# Editing a minibinder against a Niveibacterium protein

The target is a putative DNA-binding domain-containing protein from Niveibacterium, possibly a single domain of it.

Target sequence: MNSVDAFAAGLRDISHPAPADLRCWHGGSTARRFAVYRNNRAASLIAGLEDAFPVTRELVGQDCFRALASGFIEAHPPRSPALFEYGDALPDFIGDIDALKPYPYLSDVARLERLRVVAWHAADAQALKPADFAACLADVETLPVLKFRMLPSFALLESDWAVYAIWASHQGDDPMTGVQVDRPETVAVVRPYDDIHLHLFDAGTAALIGALAAGETLGASIALASTTDPEFELGTALTRLIACQCVAAITS

Starting binder: ALEFLKKLLKQLERIYADPNVDPQEREIIEELIEVVKERIEVLEAEEGDDDDDDDRRRRRRRRRR

A model of the two together, with the target as the first chain:
């Protein structure tokens, strides 16, 4: 009752566009909303979701996020003591909320944030050094049948929305300033050492990397990239791929 | 094989010459250019030392004995 009601009330009070302007809270009883969060079990789960999805929380506002998280917990009770796995379904849950459909980038921003948590907990692995990478490519006879193994932390998100630009704008003091949300992006998430890195790719490079990550040979992946993007150049794409430190091994 | 490597080298050299390229990517491109150039040199030397020509000369000498 309480979380759904608070969420609906906030959406009815819509003012200026963009999730940064989305206000779930206008007047009303502060004591009632804090009473909704008194359950120690629910409070711990909500706090975990707030820590895992900070940009999503900023976009919808604290009270709206807590209402959304309360509804999610009821629909998806935790089944594992590993709480970092718990948020997997939250992006799709957001995407299924009719009231949030005018803000279609929210689901994908949550998805990007989920991928960052997954990358943080992924197994450690070292990226192939540029010299070793280049040596594999110089063996031209094997090149079309090469397969690439990505780091365990690697994930690729293809979005119709500017999810990286949105996420990045919230790392500073002026969120959403200058962001055009309707710019499609393909974003790689990877953790080669201590830090998680996000990388944007053009259409051809994204097609190449996506096919390689799915287990396709380099030859097939180049063909797909060339068909997808008439401006595709392998030299450019390989340079980006090596720089992103997302490839653990190359096999034939 | 040689044509593929020469095409790749031209692409890499063009990217390297772009003053706006990221410094980390410039270092990677240098590494790639060195390896590709070395492979091209090996393949060009092998074309100059065609083993089929040597086999043909050896077969001709044997027949003329």
């Amino acid at each position: 009752m309480n979380s759904v009601d608070a969420f609906a009330a906030g959406l009815r009070d819509i003012s200026h566009p963009a999730p940064a302007d989305l206000r779930c809270w206008h007047g009303g009883s502060t004591a009632r909303r804090f009473a909704v969060y008194r359950n120690n079990r629910a409070a711990s789960l909500i706090a975990g979701l707030e820590d895992a999805f900070p940009v999503t929380r900023e976009l919808v506002g604290q009270d709206c996020f807590r209402a959304l998280a309360s509804g999610f917990i009821e629909a998806h009770p935790p089944r594992s003591p590993a709480l970092f796995e718990y948020g997997d379904a939250l992006p799709d849950f957001i995407g299924d909320i009719d009231a949030l459909k005018p803000y279609p980038y929210l689901s994908d921003v949550a998805r990007l944030e989920r991928l960052r948590v997954v990358a943080w907990h992924a197994a450690d692995a070292q990226a192939l050094k540029p010299a070793d990478f280049a040596a594999c490519l110089a063996d031209v006879e094997t090149l079309p049948v090469l397969k690439f193994r990505m780091l365990p932390s690697f994930a690729l998100l293809e979005s119709d929305w500017a999810v990286y630009a949105i996420w990045a704008s919230h790392q500073g003091d002026d969120p959403m300033t200058g962001v055009q949300v309707d710019r499609p992006e393909t974003v790689a998430v990877v953790r080669p050492y201590d830090d998680i890195h996000l990388h944007l790719f053009d259409a051809g490079t994204a097609a190449l990397i996506g096919a390689l990550a799915a287990g396709e040979t380099l030859g097939a992946s180049i063909a797909l990239a060339s068909t997808t993007d008439p401006e595709f150049e392998l030299g450019t794409a390989l340079t980006r791929l090596i720089a992103c430190q997302c490839v653990a091994a190359i096999t034939s | 094989a040689l044509e593929f490597l020469k095409k790749l080298l031209k692409q890499l050299e063009r990217i390297y010459a772009d003053p706006n390229v990221d410094p980390q990517e410039r270092e990677i491109i240098e590494e790639l250019i060195e390896v590709v150039k070395e492979r091209i040199e090996v393949l060009e030397a092998e074309e100059g030392d065609d083993d089929d020509d040597d086999d043909r000369r050896r077969r001709r000498r044997r027949r003329r004995r």

Every structure and outcome here is a computational prediction, not an experimental measurement.

## Round 1: F4H

Can histidine stand in for Phe4 on the binder's first helix?

Result: Computed binding goes down sharply, and the starting design remains the incumbent. Phe4 rests against the target's Val140, Leu143 and Leu234, whereas the histidine variant cannot be placed reliably. A smaller, more polar ring probably suits this greasy patch poorly.

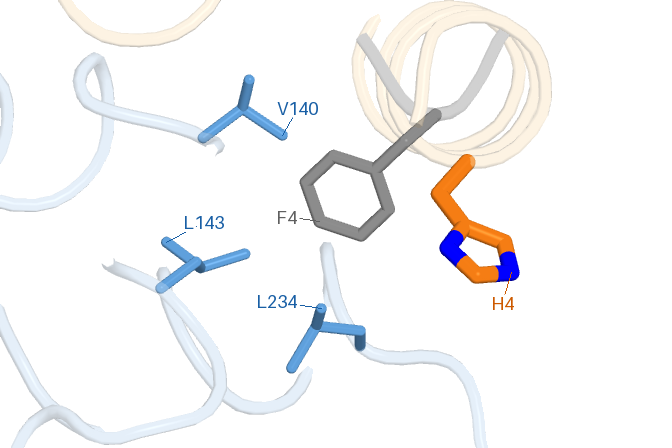
F4H near target Val140, Leu143 and Leu234, with the old side chain gray, the new one orange and the target's residues blue. Only one of the repeated predictions is pictured each time, with dashes for its possible hydrogen bonds; the discussion ignores those that don't recur across predictions.

## Round 2: L5Y

What does tyrosine do in place of the neighboring Leu5?

Result: The predicted effect is positive, and L5Y enters the incumbent. Leucine touches only target Val140. Tyrosine also reaches Ala138 and Leu143 and hydrogen-bonds to the backbone of Leu137 and Ala138, so a ring with a polar tip may help here. Elsewhere, binder Gln11 gains a bond to the target's Leu234 backbone, while Phe4 loses Val140.

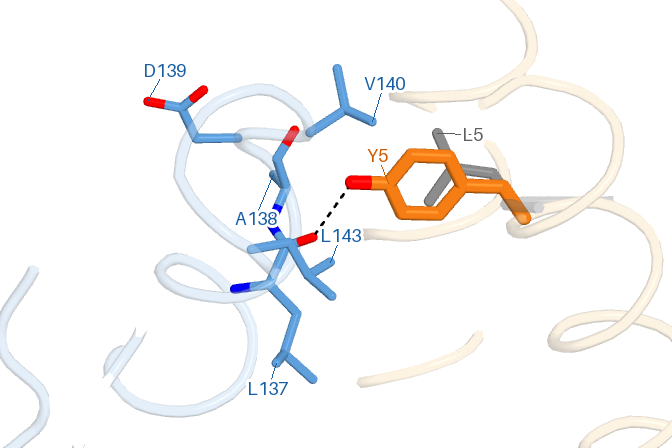
L5Y beside target Leu137, Ala138, Val140 and Leu143.

## Round 3: I15L/V35A

What happens when the first helix takes leucine at 15 and the second takes alanine at 35?

Result: The pair comes out ahead in the prediction, and both edits are kept. The contacts do not show why: position 15 still meets target Thr236, position 35 still meets Ala134, and binder Leu32 loses Ala134. Both new residues favor helices more than their beta-branched predecessors, which could help, but neither can be credited alone.

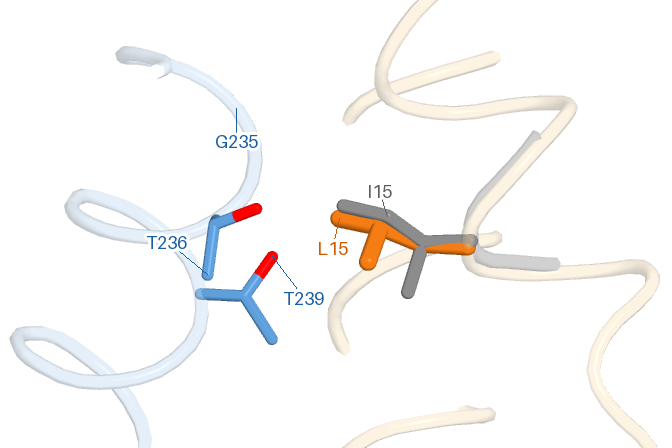
I15L with target Gly235, Thr236 and Thr239.

## Round 4: L15T/Q24W

How does threonine at 15 fare alongside tryptophan at 24, on the second helix?

Result: This variant scores far below the incumbent and is dropped. The binder shifts, with position 15 moving from target Thr236 to Thr239. Gln24's packing and backbone hydrogen bond at target Ala243 give way to tryptophan contacts with His197 and Gln245. Binder Phe4 and Leu8 both leave target Leu234, so the disturbance spreads widely, and either edit could be responsible.

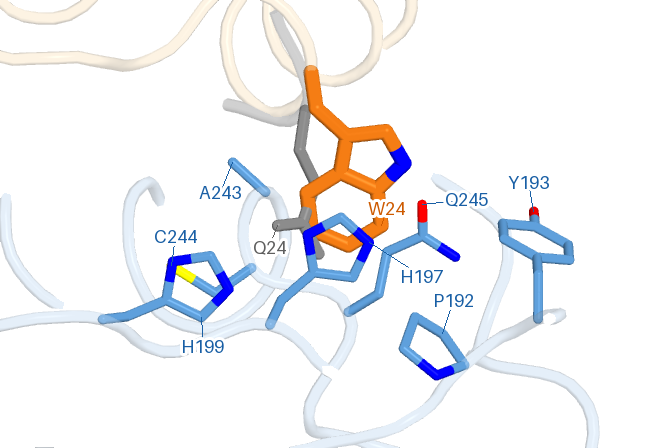
Q24W near target His197, Ala243 and Gln245, with the old binder laid onto the new pose.

## Round 5: I29A

What follows from trimming Ile29 on the second helix to alanine?

Result: The edit is predicted to be advantageous and joins the incumbent. Isoleucine leans on target Thr239, which alanine only grazes. However, binder Leu15 now reaches Thr239, Leu8 meets target Leu137, and Phe4 regains Val140. Removing bulk may let the first helix settle more closely.

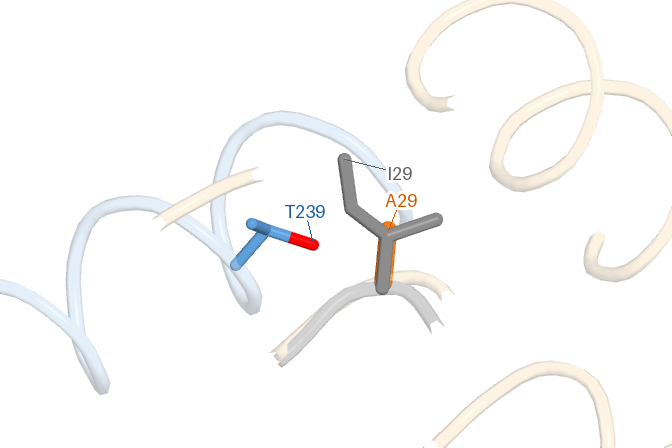
I29A opposite target Thr239.

## Round 6: R39K/R60A

Does it matter if binder Arg39 becomes lysine and Arg60 becomes alanine?

Result: Computed binding is about level, so the incumbent stays. Lysine reproduces arginine's packing against target Ala138 and its hydrogen bond to that residue's backbone. Position 60 has no lasting contact with the target in either form.

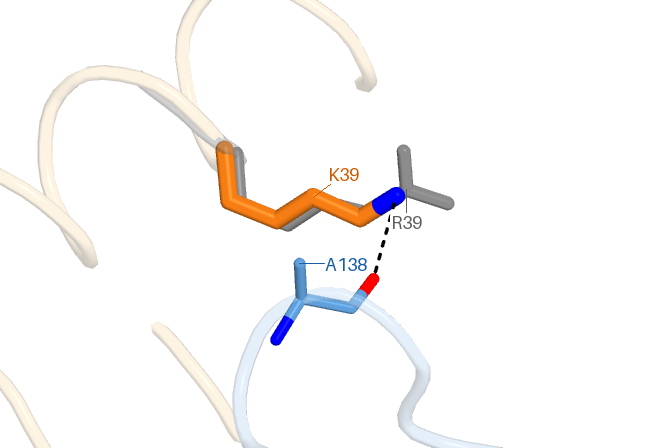
R39K next to target Ala138.

## Round 7: Y5I/I28F

How does the binder respond to isoleucine at 5 and phenylalanine at 28?

Result: The predicted effect is strongly negative, and neither edit is kept. No reliable binding pose emerges. Isoleucine cannot make Tyr5's side-chain hydrogen bonds, and phenylalanine may crowd the space Ile28 fills among target Pro130, Thr239, Ile242 and Ala243. Their separate effects are unknown.

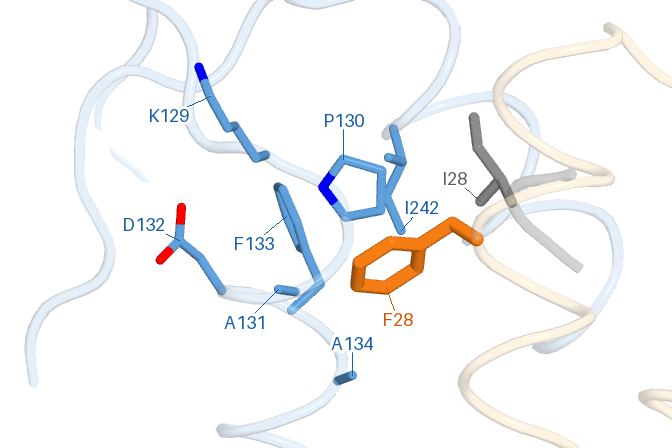
I28F near target Pro130, Ala134 and Ile242, with the variant laid onto the earlier design's pose.

## Round 8: Q11E

What does a negative charge do at position 11 on the first helix?

Result: It is predicted to be tolerated, without displacing the incumbent. Like glutamine, glutamate lies against target Glu233 and hydrogen-bonds to the backbone of Leu234 and Gly235. It also brings like charges together, but the preserved shape and bonds seem to matter more.

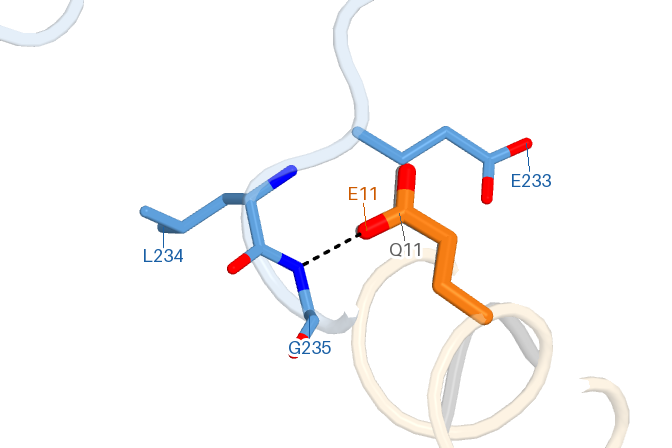
Q11E beside target Glu233, Leu234 and Gly235.

## Round 9: L15M

How does methionine compare with the binder's Leu15?

Result: The two come out roughly even in the prediction, and leucine stays. Both cover target Thr236 and Thr239, suggesting that a flexible nonpolar chain of similar size does the same job.

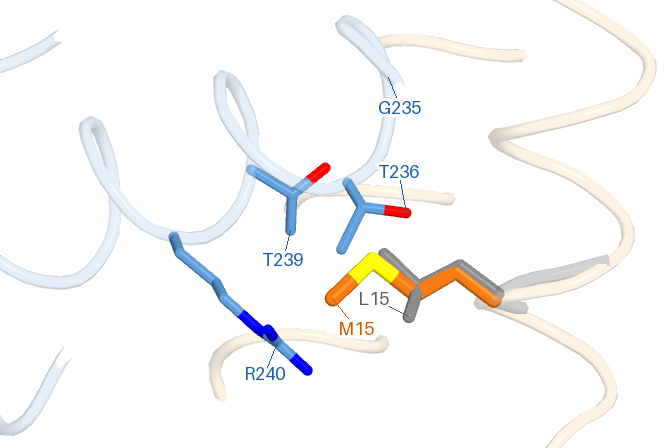
L15M with target Thr236 and Thr239.

## Round 10: R39K

What does lysine at 39 do on its own?

Result: The predicted effect is neutral, leaving Arg39 in place. Packing and backbone bonding at target Ala138 again survive. Both side chains offer a long stem and a hydrogen-bond donor, which may make them interchangeable.

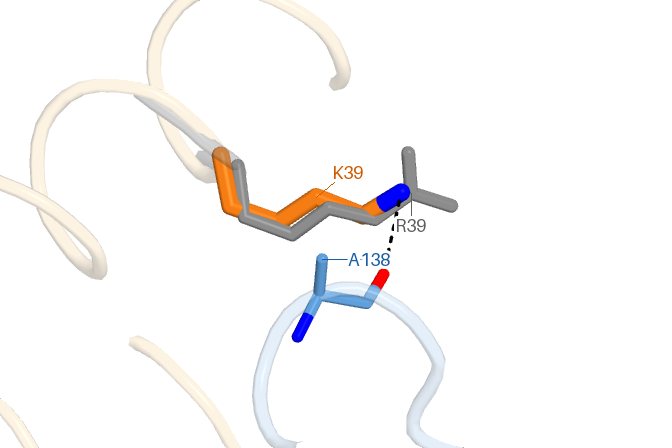
R39K alone, facing target Ala138.

## Round 11: E31T/R39A

What if the second helix carries threonine at 31 and alanine at 39?

Result: The variant scores about level with the incumbent and is not adopted. Thr31 keeps target Pro130 but loses Glu31's packing and backbone bond at Ala131. Ala39 gives up the bond to Ala138 and only brushes the target.

Binder Phe4, Tyr5 and Leu8 also shed some contacts, while Leu32 gains target Leu137 and Leu43 gains Val140. These gains may compensate, or the lost bonds may contribute little.

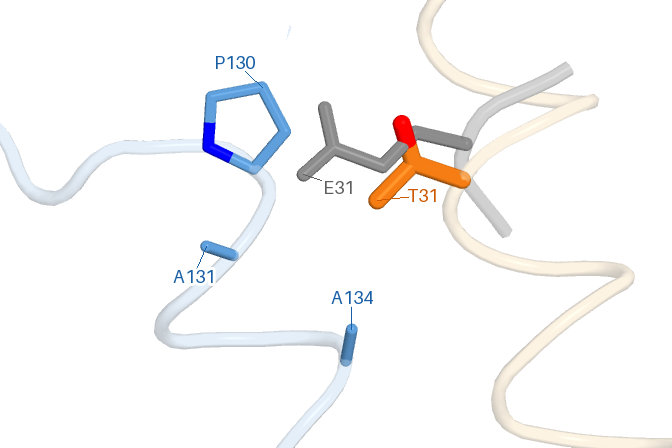
E31T near target Pro130, Ala131 and Ala134.

## Round 12: L32V

Can valine take the place of Leu32 on the second helix?

Result: The edit is predicted to be very damaging, so leucine stays. Leu32 nestles among target Ala134, Leu238 and Ile242, whereas valine just skims Ala134 and Leu137. Binder Phe4 also loses target Val140, and Leu8 loses Leu137, though Ala1 picks up Val140. Valine probably lacks the reach to fill this hydrophobic site.

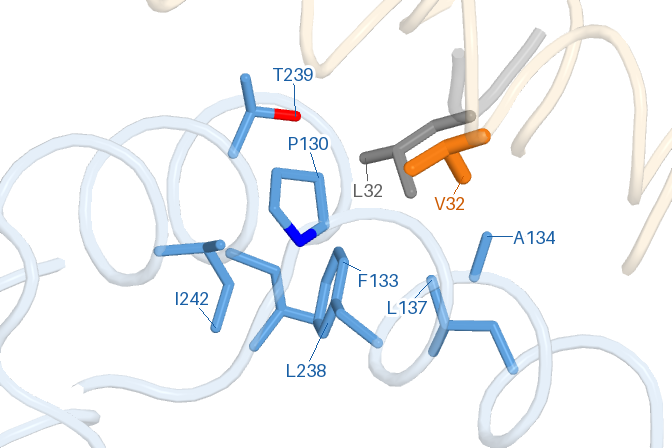
L32V among target Ala134, Leu137, Leu238 and Ile242.

## Round 13: Y5L/Q11E

What happens when position 5 returns to leucine while 11 takes glutamate?

Result: Computed binding hardly moves, and the incumbent stands. Leu5 keeps target Val140 but loses tyrosine's backbone bonds and its contact with Leu137, which binder Leu8 also leaves. Glu11 retains its backbone bonds beside target Glu233.

The contacts do not explain why these losses cost so little. Tyrosine's earlier advantage may depend on the surrounding sequence.

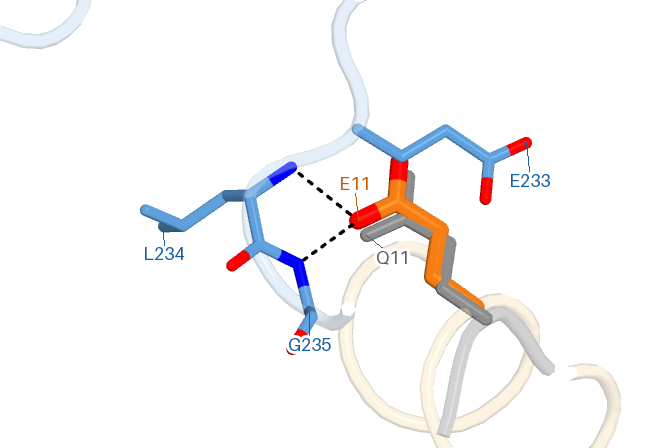
Q11E, made together with Y5L, beside target Glu233, Leu234 and Gly235.

## Round 14: Q24Y

How does tyrosine do in place of the binder's Gln24?

Result: It is predicted to be tolerated but no better, so glutamine remains. Both residues rest on target Ala243. The ring finds no new partner, which may be why it adds nothing.

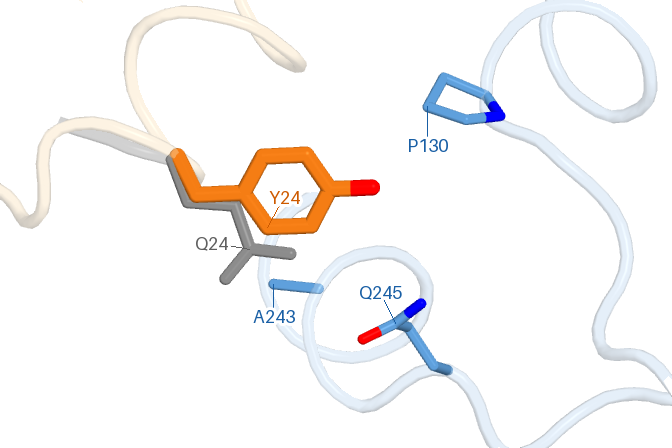
Q24Y near target Ala243 and Gln245.

## Round 15: A1G/L32I

What comes of glycine at the binder's N-terminus and isoleucine at 32?

Result: The pair comes out far behind in the prediction and is discarded. Ala1 only grazes target Val140, and glycine makes no lasting contact. Ile32 keeps target Ile242 but loses Ala134 and Leu238, while binder Phe4 and Leu8 lose the same contacts as with L32V.

That resemblance points to branching near the backbone as a poor fit at 32, though glycine's share cannot be excluded.

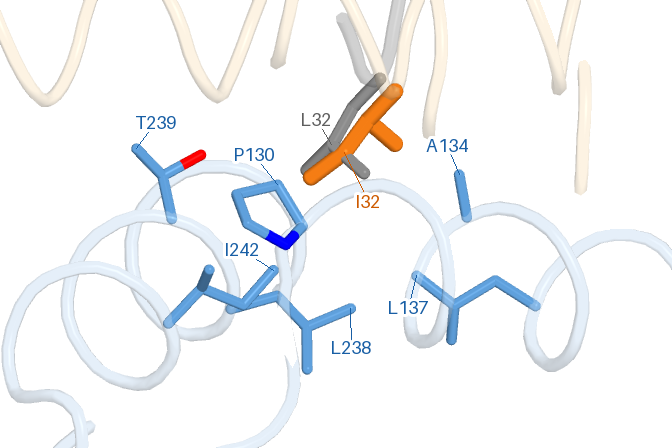
L32I among target Ala134, Leu238 and Ile242.

## Round 16: Q11N/L32V

How does asparagine at 11 combine with valine at 32?

Result: Computed binding falls steeply, and the incumbent is retained. Asn11 loses the bond to target Leu234, keeps the one to Gly235, and adds bonds to Glu233 and Thr236. Val32 loses Leu238 and sits only lightly on Ala134, Leu137 and Ile242. Binder Tyr5 and Leu8 stop packing against target Leu137, and Gln24 leaves Ala243.

L32V alone could account for the drop, and the new hydrogen bonds do not rescue it.

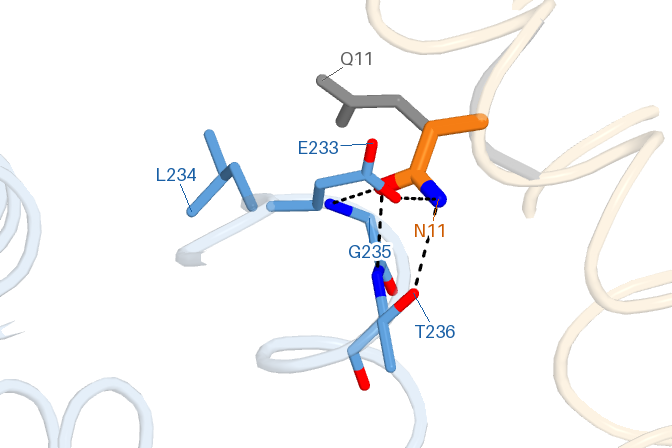
Q11N with target Glu233, Leu234, Gly235 and Thr236.

## Round 17: Q24E

What changes when the binder's Gln24 becomes glutamate?

Result: The predicted effect is negligible, and the edit is not kept. Glutamine's packing on target Ala243 loosens to glancing contact with Ala243 and Gln245, suggesting that this contact contributes little.

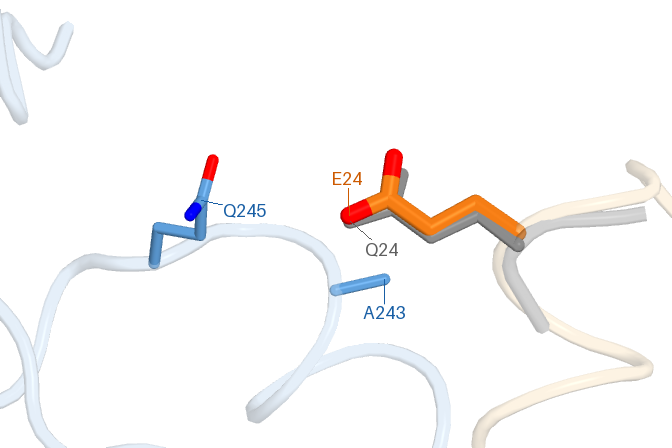
Q24E near target Ala243 and Gln245.

## The final design

The best design is the incumbent from round 5, carrying L5Y/I15L/I29A/V35A. Its predicted binding is far better than the starting design's, and its interface is modelled with confidence.

Final binder: ALEFYKKLLKQLERLYADPNVDPQEREIAEELIEAVKERIEVLEAEEGDDDDDDDRRRRRRRRRR

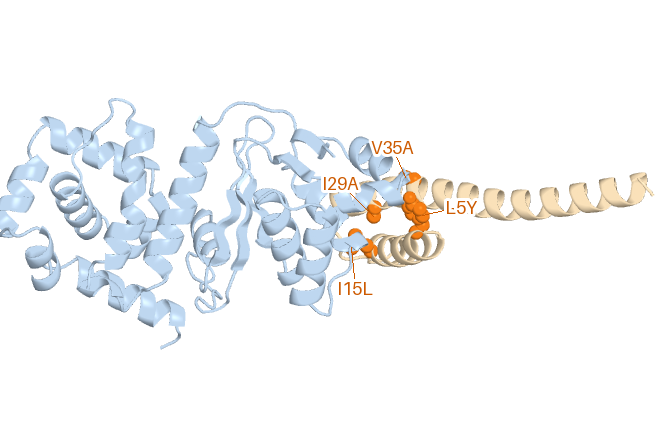
The final complex, with the target pale blue, the binder pale orange and the side chains that differ from the start as orange spheres.

## What this target wants

The predictions favor well-fitted hydrophobic side chains, most clearly binder Phe4 against target Val140, Leu143 and Leu234, and Leu32 against Ala134, Leu238 and Ile242. Binder Leu8 and Ile28 extend this packing, though neither is tested alone. Leucine or methionine suits position 15, over target Thr236 and Thr239. Small alanine is favored at 29, and at 35 as part of I15L/V35A.

Among polar contacts, tyrosine at 5 bonds to the target backbone around Leu137, with a predicted benefit that seems to depend on context. Glutamine or glutamate at 11 bonds to the backbone of Leu234 and Gly235. Salt bridges from binder Arg14 to target Glu233 and from Glu25 to Arg240 appear in both the starting and final models but are untested. Positions 24, 31 and 39 appear more forgiving.

The predictions argue against histidine at 4, valine at 32 and probably isoleucine at 32. They also disfavor L15T/Q24W and Y5I/I28F as pairs, without showing which edit in each does the damage.